# Side-chain changes in a nanobody against Stage III sporulation protein D

The target is Stage III sporulation protein D from Bacillota.

Target sequence: MKEQPNKRAVMLGQYIIEHKATVRAAAGKFGISKSTVHKDVSERLKMIAPQLYEQVKEILEINKQERHIRGGLATKRKYQILRNK

Starting nanobody, numbered sequentially along the chain: EVQLVESGGRLVRTGGSLRLSCAASGDTDSILFVGWFRQAPGKEREVVAEIVVEGNVTWHADFVKGRFTISRDNAKNTVYLQMNSLKPEDTAVYYCAALAQTPSGGLEYHWGQGTQVTVSS

Co-folded model of the target and the binder:
């Protein structure tokens, strides 16, 4: 990929914050792998723009927690249904 | 190269408002983001607010949230810091800084000379 990685990392950070995006959504938008997004917004962005990095980190943590809560609720409801049968 | 010139710093009373300007010139297309920093006598320089040049994403330090707002005029290559509800502890030299990408893909900070803000009781 013939990109400027530092600019890409900043643009990824902006996109994630602006849209409350997941890593998967950002990867799709930018046409790059999820692993490249992770490296850009964790390692590269932290060195370039620490304040932007902290905002991205918070959003990704919230997205991760939402998936965990939803998954846990779905599993709990399924188990409760099976027990009543 | 990127050059930054701050303006607008002056003496204001507690509770007053002030807008600082940071005019960028030179290779402005290389700028990734611009920040406002401040340094009071005997204290370390601290970041106040930042803005990503190609978007609406901003950041403000907790000690200025609700009082200061960073913004950008794309047409003028100028970044502003609107300061409201000023307090004596806001007294400092305010600097703008731009993080710019070099042709080799590296990064370089460019600093203005600073503008003095003094808030009287």
């Amino acid at each position: 990929m013939k990109e400027q990685p530092n600019k890409r990392a900043v643009m990824l950070g902006q996109y994630i914050i602006e849209h409350k995006a997941t890593v998967r959504a950002a990867a799709g938008k930018f046409g790059i792998s999820k692993s490249t997004v992770h490296k850009d917004v964790s390692e590269r962005l932290k060195m370039i723009a620490p304040q932007l990095y902290e905002q991205v980190k918070e959003i990704l943590e919230i997205n991760k927690q939402e998936r965990h809560i939803r998954g846990g609720l779905a599993t709990k409801r399924k188990y409760q249904i099976l027990r009543n049968k | 190269e990127v050059q930054l010139v701050e303006s607008g710093g002056r003496l204001v009373r507690t509770g007053g408002s002030l807008r600082l300007s940071c005019a960028a010139s030179g290779d402005t297309d290389s700028i990734l983001f611009v920040g406002w920093f401040r340094q009071a006598p005997g204290k370390e320089r601290e970041v106040v607010a930042e803005i990503v040049v190609e978007g609406n994403v901003t950041w403000h330090a907790d000690f200025v949230k609700g009082r200061f707002t960073i913004s950008r005029d794309n047409a003028k290559n100028t970044v502003y810091l609107q300061m409201n509800s000023l307090k004596p502890e806001d007294t400092a030299v305010y600097y703008c800084a731009a993080l710019a990408q070099t042709p080799s893909g590296g990064l370089e900070y460019h600093w203005g000379q600073g503008t003095q803000v003094t808030v009287s009781s």

Every structure and outcome here comes from computation, not from measurement.

## Mutant 1: Gly106Asp

Following Gly106Asp, the target is predicted to be bound about as well as by the running best, which is the starting design. Gly106 in the binder's CDR3 only grazes target Asn6, and aspartate finds no lasting partner, so glycine stays.

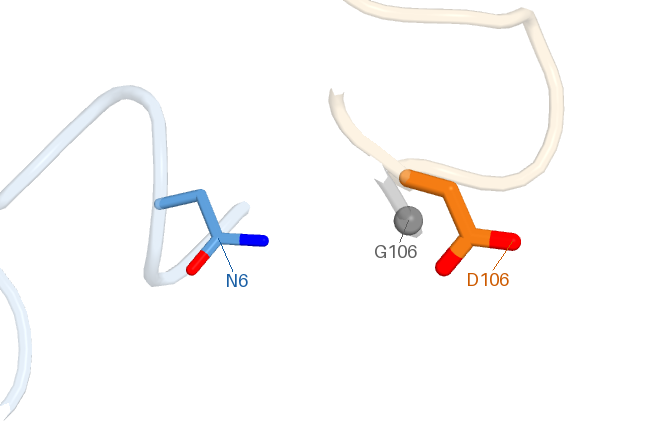
Gly106Asp beside target Asn6, with the old residue in gray, the new one in orange and target residues in blue. Only one of the repeated predictions is pictured each time, with dashes for its possible hydrogen bonds; a bond that most other predictions lack is treated as absent in the text.

## Mutant 2: Leu32Tyr

The Leu32Tyr variant looks like a worse binder than the running best in the prediction. Leu32 in CDR1 rests against target Lys7, whereas the tyrosine variant cannot be placed reliably. The aromatic ring may be too bulky here.

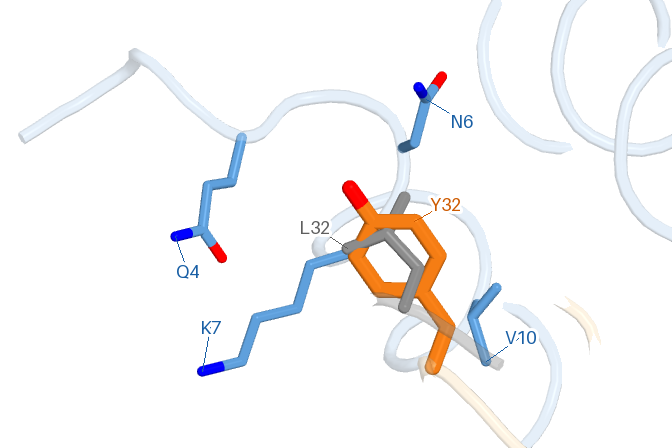
Leu32Tyr with target Gln4, Asn6, Lys7 and Val10.

## Mutant 3: Gln101Thr

For the Gln101Thr variant, predicted affinity holds steady. Gln101 in CDR3 hydrogen-bonds to target Gln4, while the shorter threonine makes no consistent contact. That bond seems to be worth little, as is common when water can replace a partner. The change is not kept.

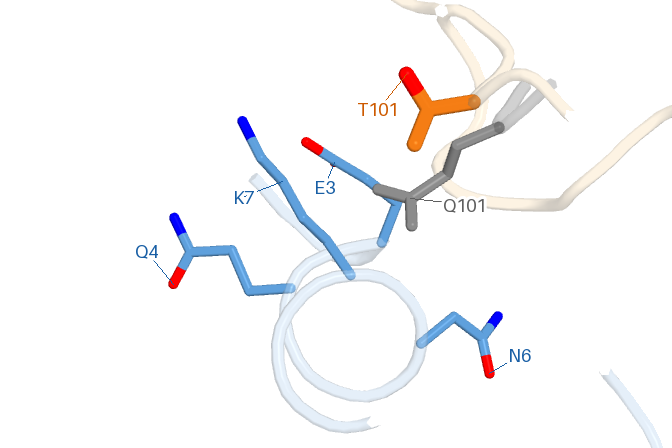
Gln101Thr with target Glu3, Gln4, Asn6 and Lys7.

## Mutant 4: Tyr109Ile

The binder with Tyr109Ile is expected to underperform the running best. Tyr109 in CDR3 merely brushes target Ile48, yet with isoleucine the binding mode becomes uncertain. So faint a contact does not explain the loss.

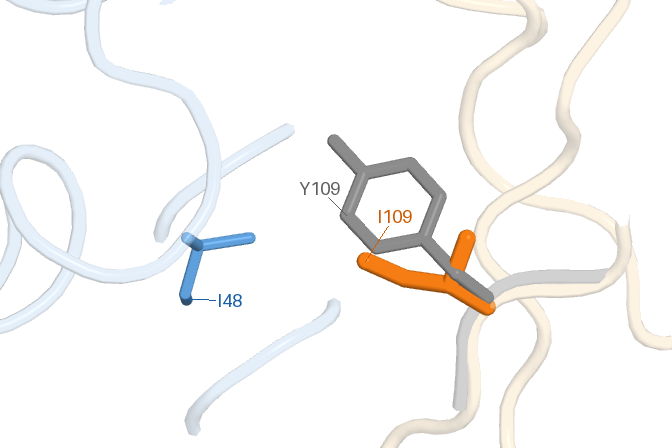
Tyr109Ile overlaid on the earlier design's pose, near target Ile48.

## Mutant 5: Gly55His

Swapped into the running best, Gly55His impairs predicted binding. Gly55 in CDR2 just reaches target Gln14, and the histidine variant has no dependable pose. The loop may need backbone angles that favor glycine, or it may lack room for a ring.

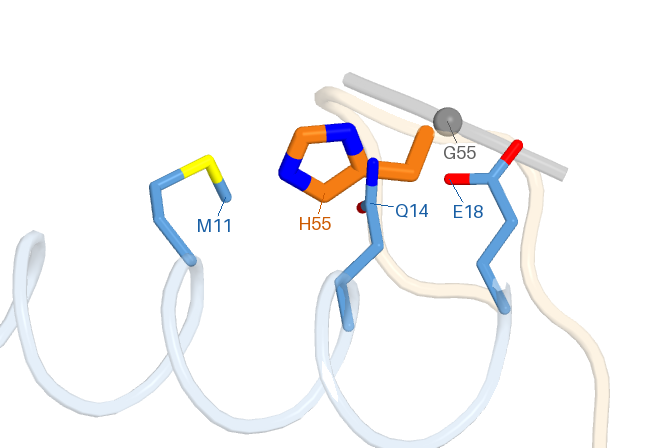
Gly55His overlaid on the earlier design's pose, with target Met11, Gln14 and Glu18.

## Mutant 6: Trp59Ser

In modelled binding, Trp59Ser makes the binder inferior to the running best. Trp59 in CDR2 lies against Gln51 and Gln55 on a target helix. Serine cannot replace that broad surface, which probably explains why the complex becomes poorly defined.

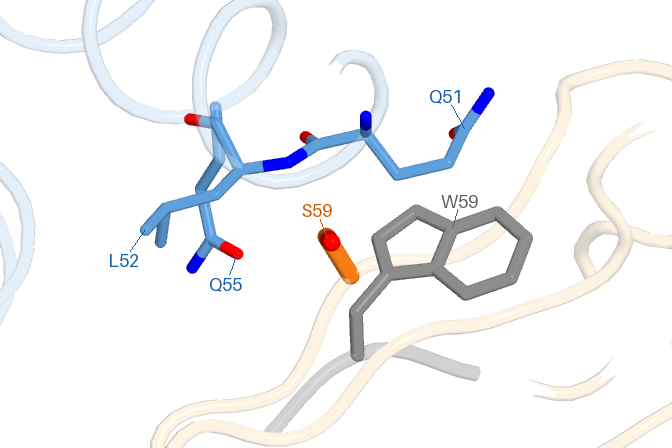
Trp59Ser with target Gln51, Leu52 and Gln55.

## Mutant 7: Val57Ser and Gln101His

Following Val57Ser and Gln101His, the target is predicted to be bound worse than by the running best. Val57 in CDR2 packs against target Gln14 and Ile17, and binder Gln101 bonds to target Gln4. The variant cannot be positioned with confidence. Losing valine's nonpolar surface is a plausible cause, but neither change is tested alone.

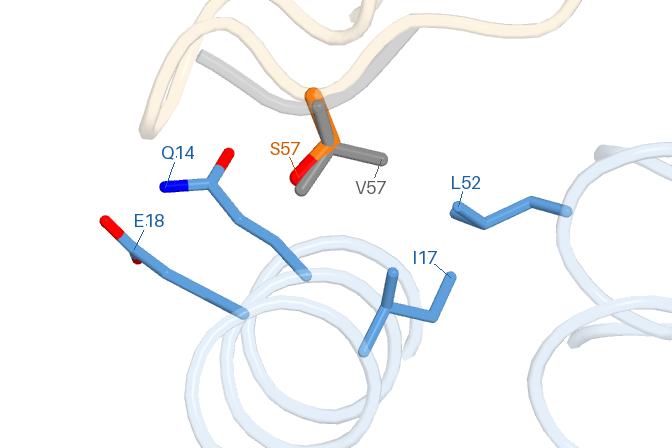
Val57Ser overlaid on the earlier design's pose, with target Gln14, Ile17, Glu18 and Leu52.

## Mutant 8: Leu107Val

The Leu107Val variant looks like a better binder than the running best in the model. Both side chains at this CDR3 position sit against target Asn6 and Ile48, so the contacts alone do not explain the gain. Shorter, beta-branched valine may hold the loop more firmly. It is carried forward.

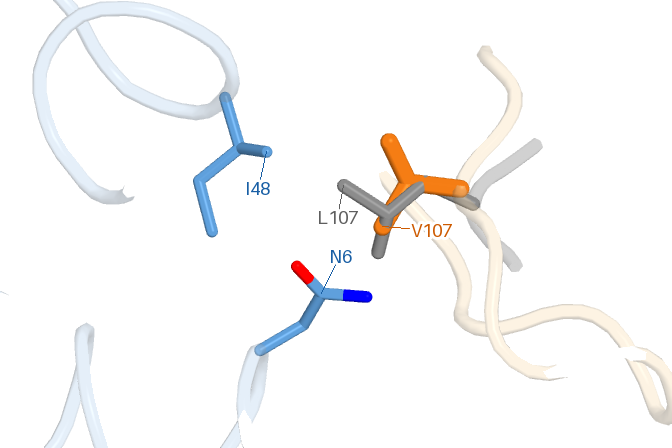
Leu107Val with target Asn6 and Ile48.

## Mutant 9: Glu50Gln

For the Glu50Gln variant, predicted affinity declines sharply. Glu50 in CDR2 leans on target Gln51, and with glutamine no reliable pose emerges. The two side chains are nearly identical in shape, which suggests that the carboxylate matters, although the contacts show no salt bridge to account for it.

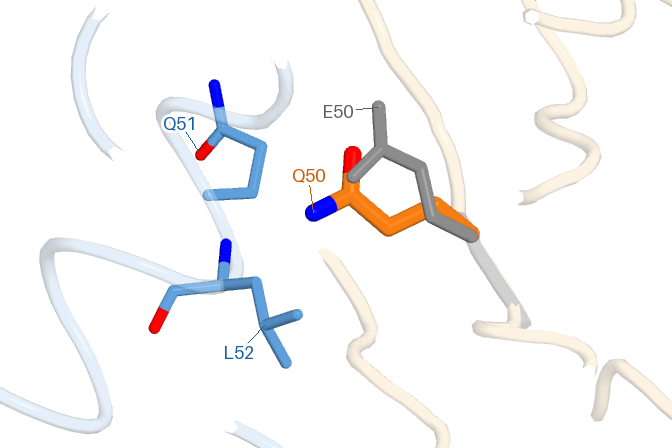
Glu50Gln overlaid on the earlier design's pose, with target Gln51 and Leu52.

## Mutant 10: Phe33Lys and Val107Leu

The binder with Phe33Lys and Val107Leu is predicted to underperform the running best by a wide margin. Phe33 in CDR1 covers target Ile48 and Ala49, and binder Val107 meets target Asn6 and Ile48. The variant's placement is uncertain. It undoes a helpful change and puts a charge by a nonpolar patch, and both probably contribute.

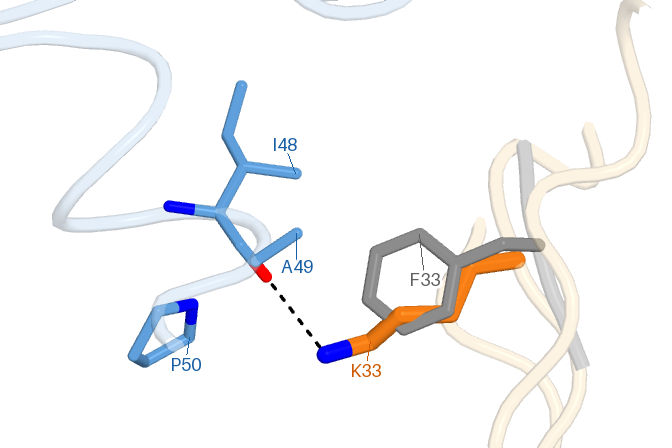
Phe33Lys with target Ile48, Ala49 and Pro50.

## Mutant 11: Asn56Gly

Swapped into the running best, Asn56Gly greatly boosts predicted binding. Asn56 in CDR2 only skims target Gln14 and Glu18, but Gly56 makes a backbone hydrogen bond to that Gln14. Binder Val57 gains one to the same residue, while binder Glu54 loses its own. Glycine's flexibility probably lets the loop settle around the glutamine, so removing a side chain can improve polar contact. This becomes the running best.

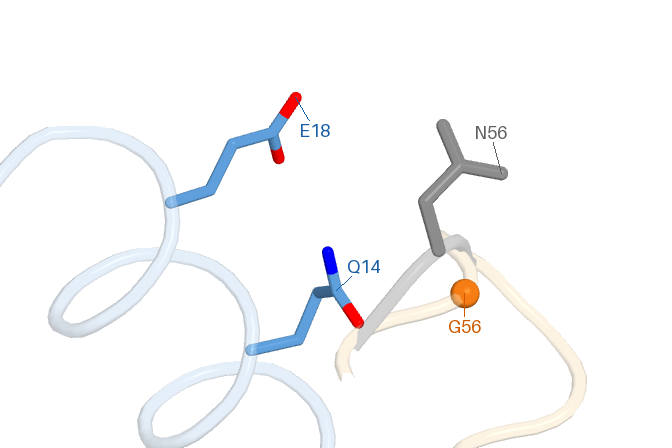
Asn56Gly with target Gln14 and Glu18.

## Mutant 12: Phe33Ile and Gln101Thr

In computed binding, Phe33Ile and Gln101Thr together make the binder superior to the running best. Binder residue 33 trades target Ile48 and Ala49 for Val10, another nonpolar partner. Binder Gln101, by now resting on target Lys7, gives way to a threonine that hardly reaches target Gln4. Binder Thr58 also loses its backbone hydrogen bond to target Gln55.

Gln101Thr alone is neutral in mutant 3, which hints that isoleucine supplies the gain, but the background differs, so the credit remains uncertain. Both changes are kept.

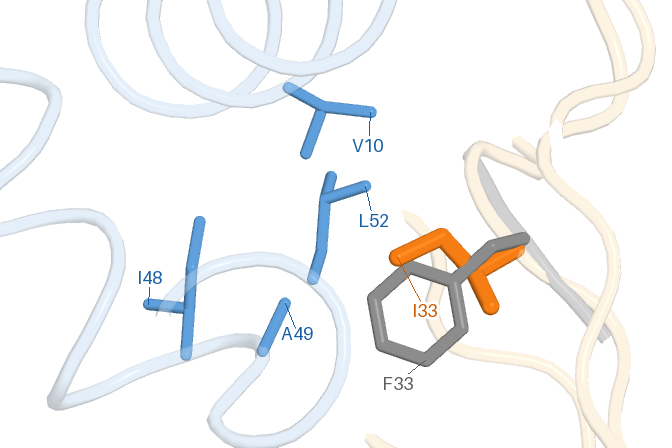
Phe33Ile with target Val10, Ile48, Ala49 and Leu52.

## Mutant 13: Gly106Ser

Following Gly106Ser, the target is expected to be bound about as well as by the running best. Serine, like glycine, makes only glancing contact with target Asn6. This CDR3 position again seems tolerant, and glycine stays.

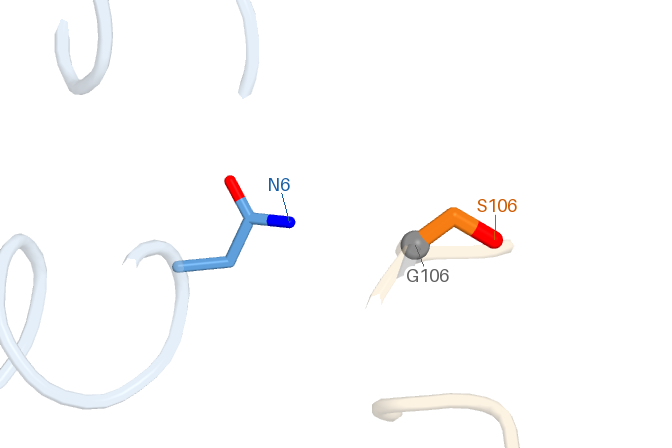
Gly106Ser beside target Asn6.

## Mutant 14: Ile33Arg and Leu99Ala

The variant with Ile33Arg and Leu99Ala looks like a far worse binder than the running best in the prediction. Binder Ile33 contacts target Val10, and Leu99 in CDR3 contacts target Ile48. With one charged and the other trimmed, no clear pose remains. Lost hydrophobic packing is the likely reason, though the two effects cannot be separated.

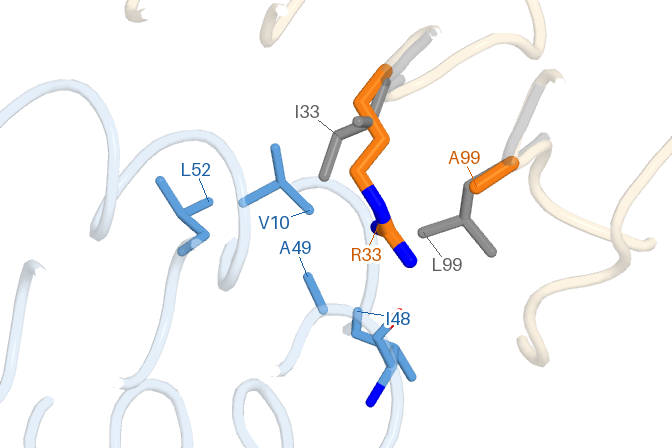
Ile33Arg and Leu99Ala overlaid on the earlier design's pose, with target Val10, Ile48, Ala49 and Leu52.

## Mutant 15: Leu32Phe

For the Leu32Phe variant, computed affinity declines steeply. Binder Leu32 now spans target Lys7 and Val10, while phenylalanine keeps only Val10. Binder Thr58 regains its backbone bond to target Gln55, without rescuing the result. As with tyrosine, a flat ring seems to fit less well than a branched aliphatic chain.

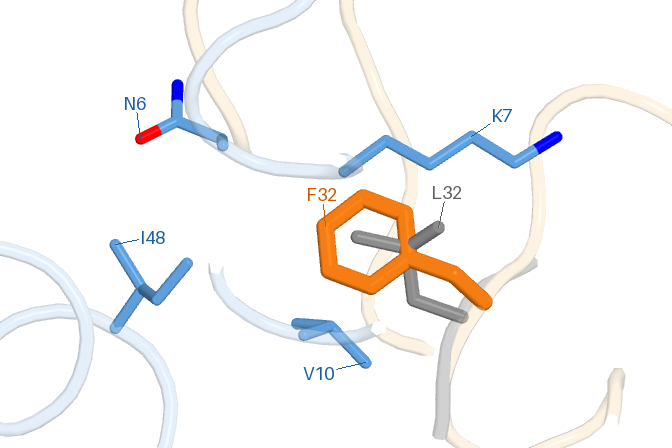
Leu32Phe with target Asn6, Lys7, Val10 and Ile48.

## Mutant 16: Gly56Ala and Gly105Val

The binder with Gly56Ala and Gly105Val underperforms the running best in the model. Binder residues 56 and 57 lose their backbone bonds to target Gln14, and binder Glu54 recovers its own, as in the Asn56 designs. In CDR3, Gly105's backbone bond to target Asn6 is replaced by valine packing against target Pro5. Either added side chain could be disturbing a loop shape needed for hydrogen bonding.

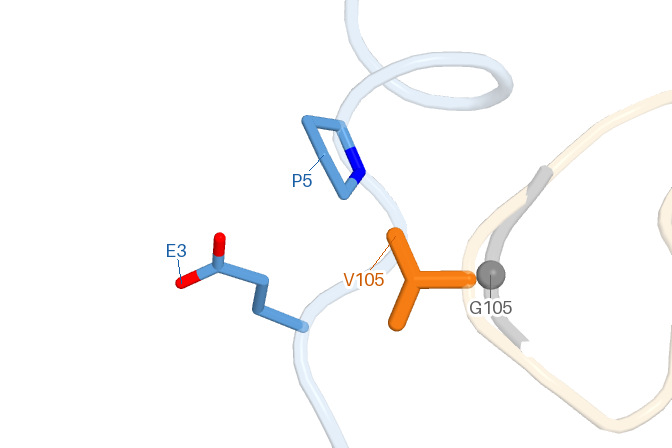
Gly105Val with target Glu3 and Pro5.

## Mutant 17: Glu50Arg

Swapped into the running best, Glu50Arg impairs modelled binding. Arginine keeps the contact with target Gln51, reaches target Leu52 and hydrogen-bonds to target Gln55, to which binder Thr58 also regains its backbone bond. These extra contacts do not explain a loss. As with glutamine, the missing negative charge may be what counts.

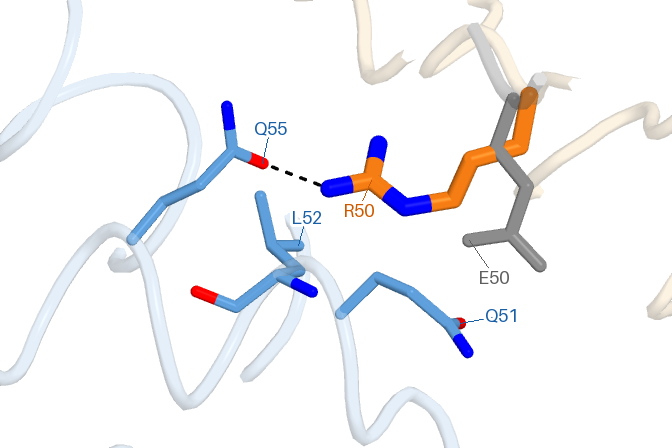
Glu50Arg with target Gln51, Leu52 and Gln55.

## Mutant 18: Val107Tyr

In predicted binding, Val107Tyr leaves the binder on par with the running best. Tyrosine covers the same target Asn6 and Ile48, and binder Thr102 gains a backbone bond to target Gln4. A large residue evidently fits, so size alone cannot explain valine's edge over leucine. Valine is retained.

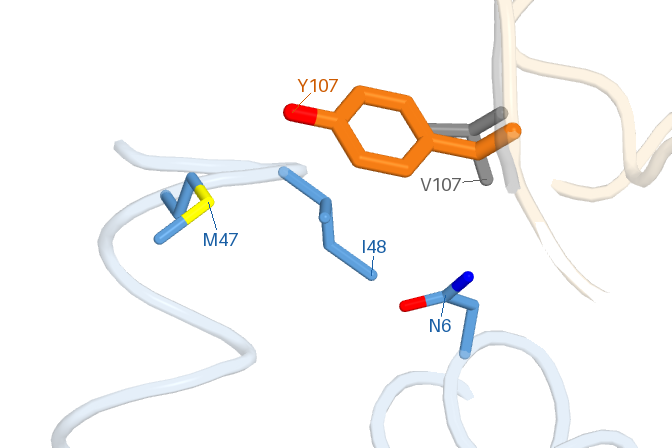
Val107Tyr with target Asn6, Met47 and Ile48.

## Mutant 19: Leu32Glu

Following Leu32Glu, the target is predicted to be bound far worse than by the running best. You might expect glutamate to pair with target Lys7, but it gives up leucine's packing on target Lys7 and Val10 and finds no stable partner. The pose shifts, and binder Leu99 comes off target Ile48. This site appears to need nonpolar contact despite the nearby charge.

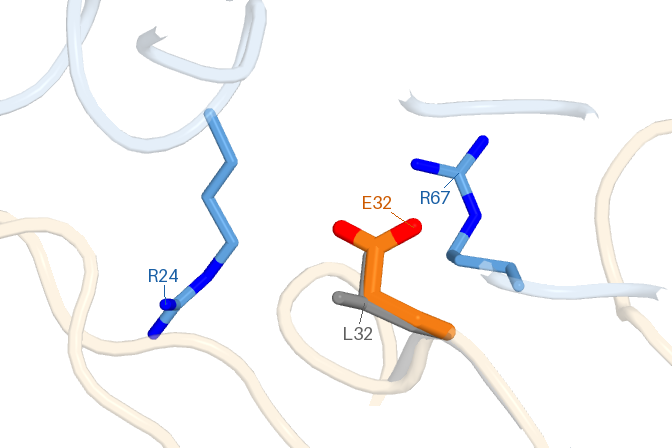
Leu32Glu with the old binder laid onto the new pose, showing target Arg24 and Arg67.

## What this target wants

The best design overall is mutant 12, which carries Phe33Ile, Asn56Gly, Gln101Thr and Leu107Val. It is predicted to bind far better than the start, with a confidently modelled interface.

Its sequence: EVQLVESGGRLVRTGGSLRLSCAASGDTDSILIVGWFRQAPGKEREVVAEIVVEGGVTWHADFVKGRFTISRDNAKNTVYLQMNSLKPEDTAVYYCAALATTPSGGVEYHWGQGTQVTVSS

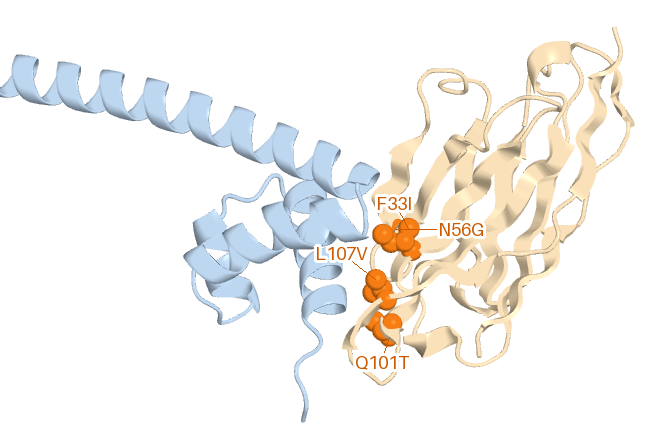
The final complex, with the target in pale blue, the binder in pale orange and side chains that differ from the start as orange spheres.

The predictions favor aliphatic side chains in CDR1, with Leu32 on target Lys7 and Val10, and Ile33 on that same valine. In CDR3 they favor Leu99 and Val107 against target Ile48, with tyrosine an acceptable alternative at 107, and Gly105 making a backbone bond to target Asn6. Binder positions 101 and 106 look more forgiving.

In CDR2, the favored arrangement is Gly55, Gly56 and Val57 all making backbone hydrogen bonds to target Gln14. Binder Glu50 and the broad ring of Trp59 meet the target helix bearing Gln51 and Gln55. The model also places binder Val52 against target Val10 and Leu52, and binder Glu54 in a salt bridge with target Lys7, although neither is varied.

The predictions argue against aromatic or acidic residues at binder position 32, side chains at 55 or 56, and losing Glu50, Trp59 or Tyr109. Positive charge at binder position 33 also looks risky, though that evidence comes only from paired changes.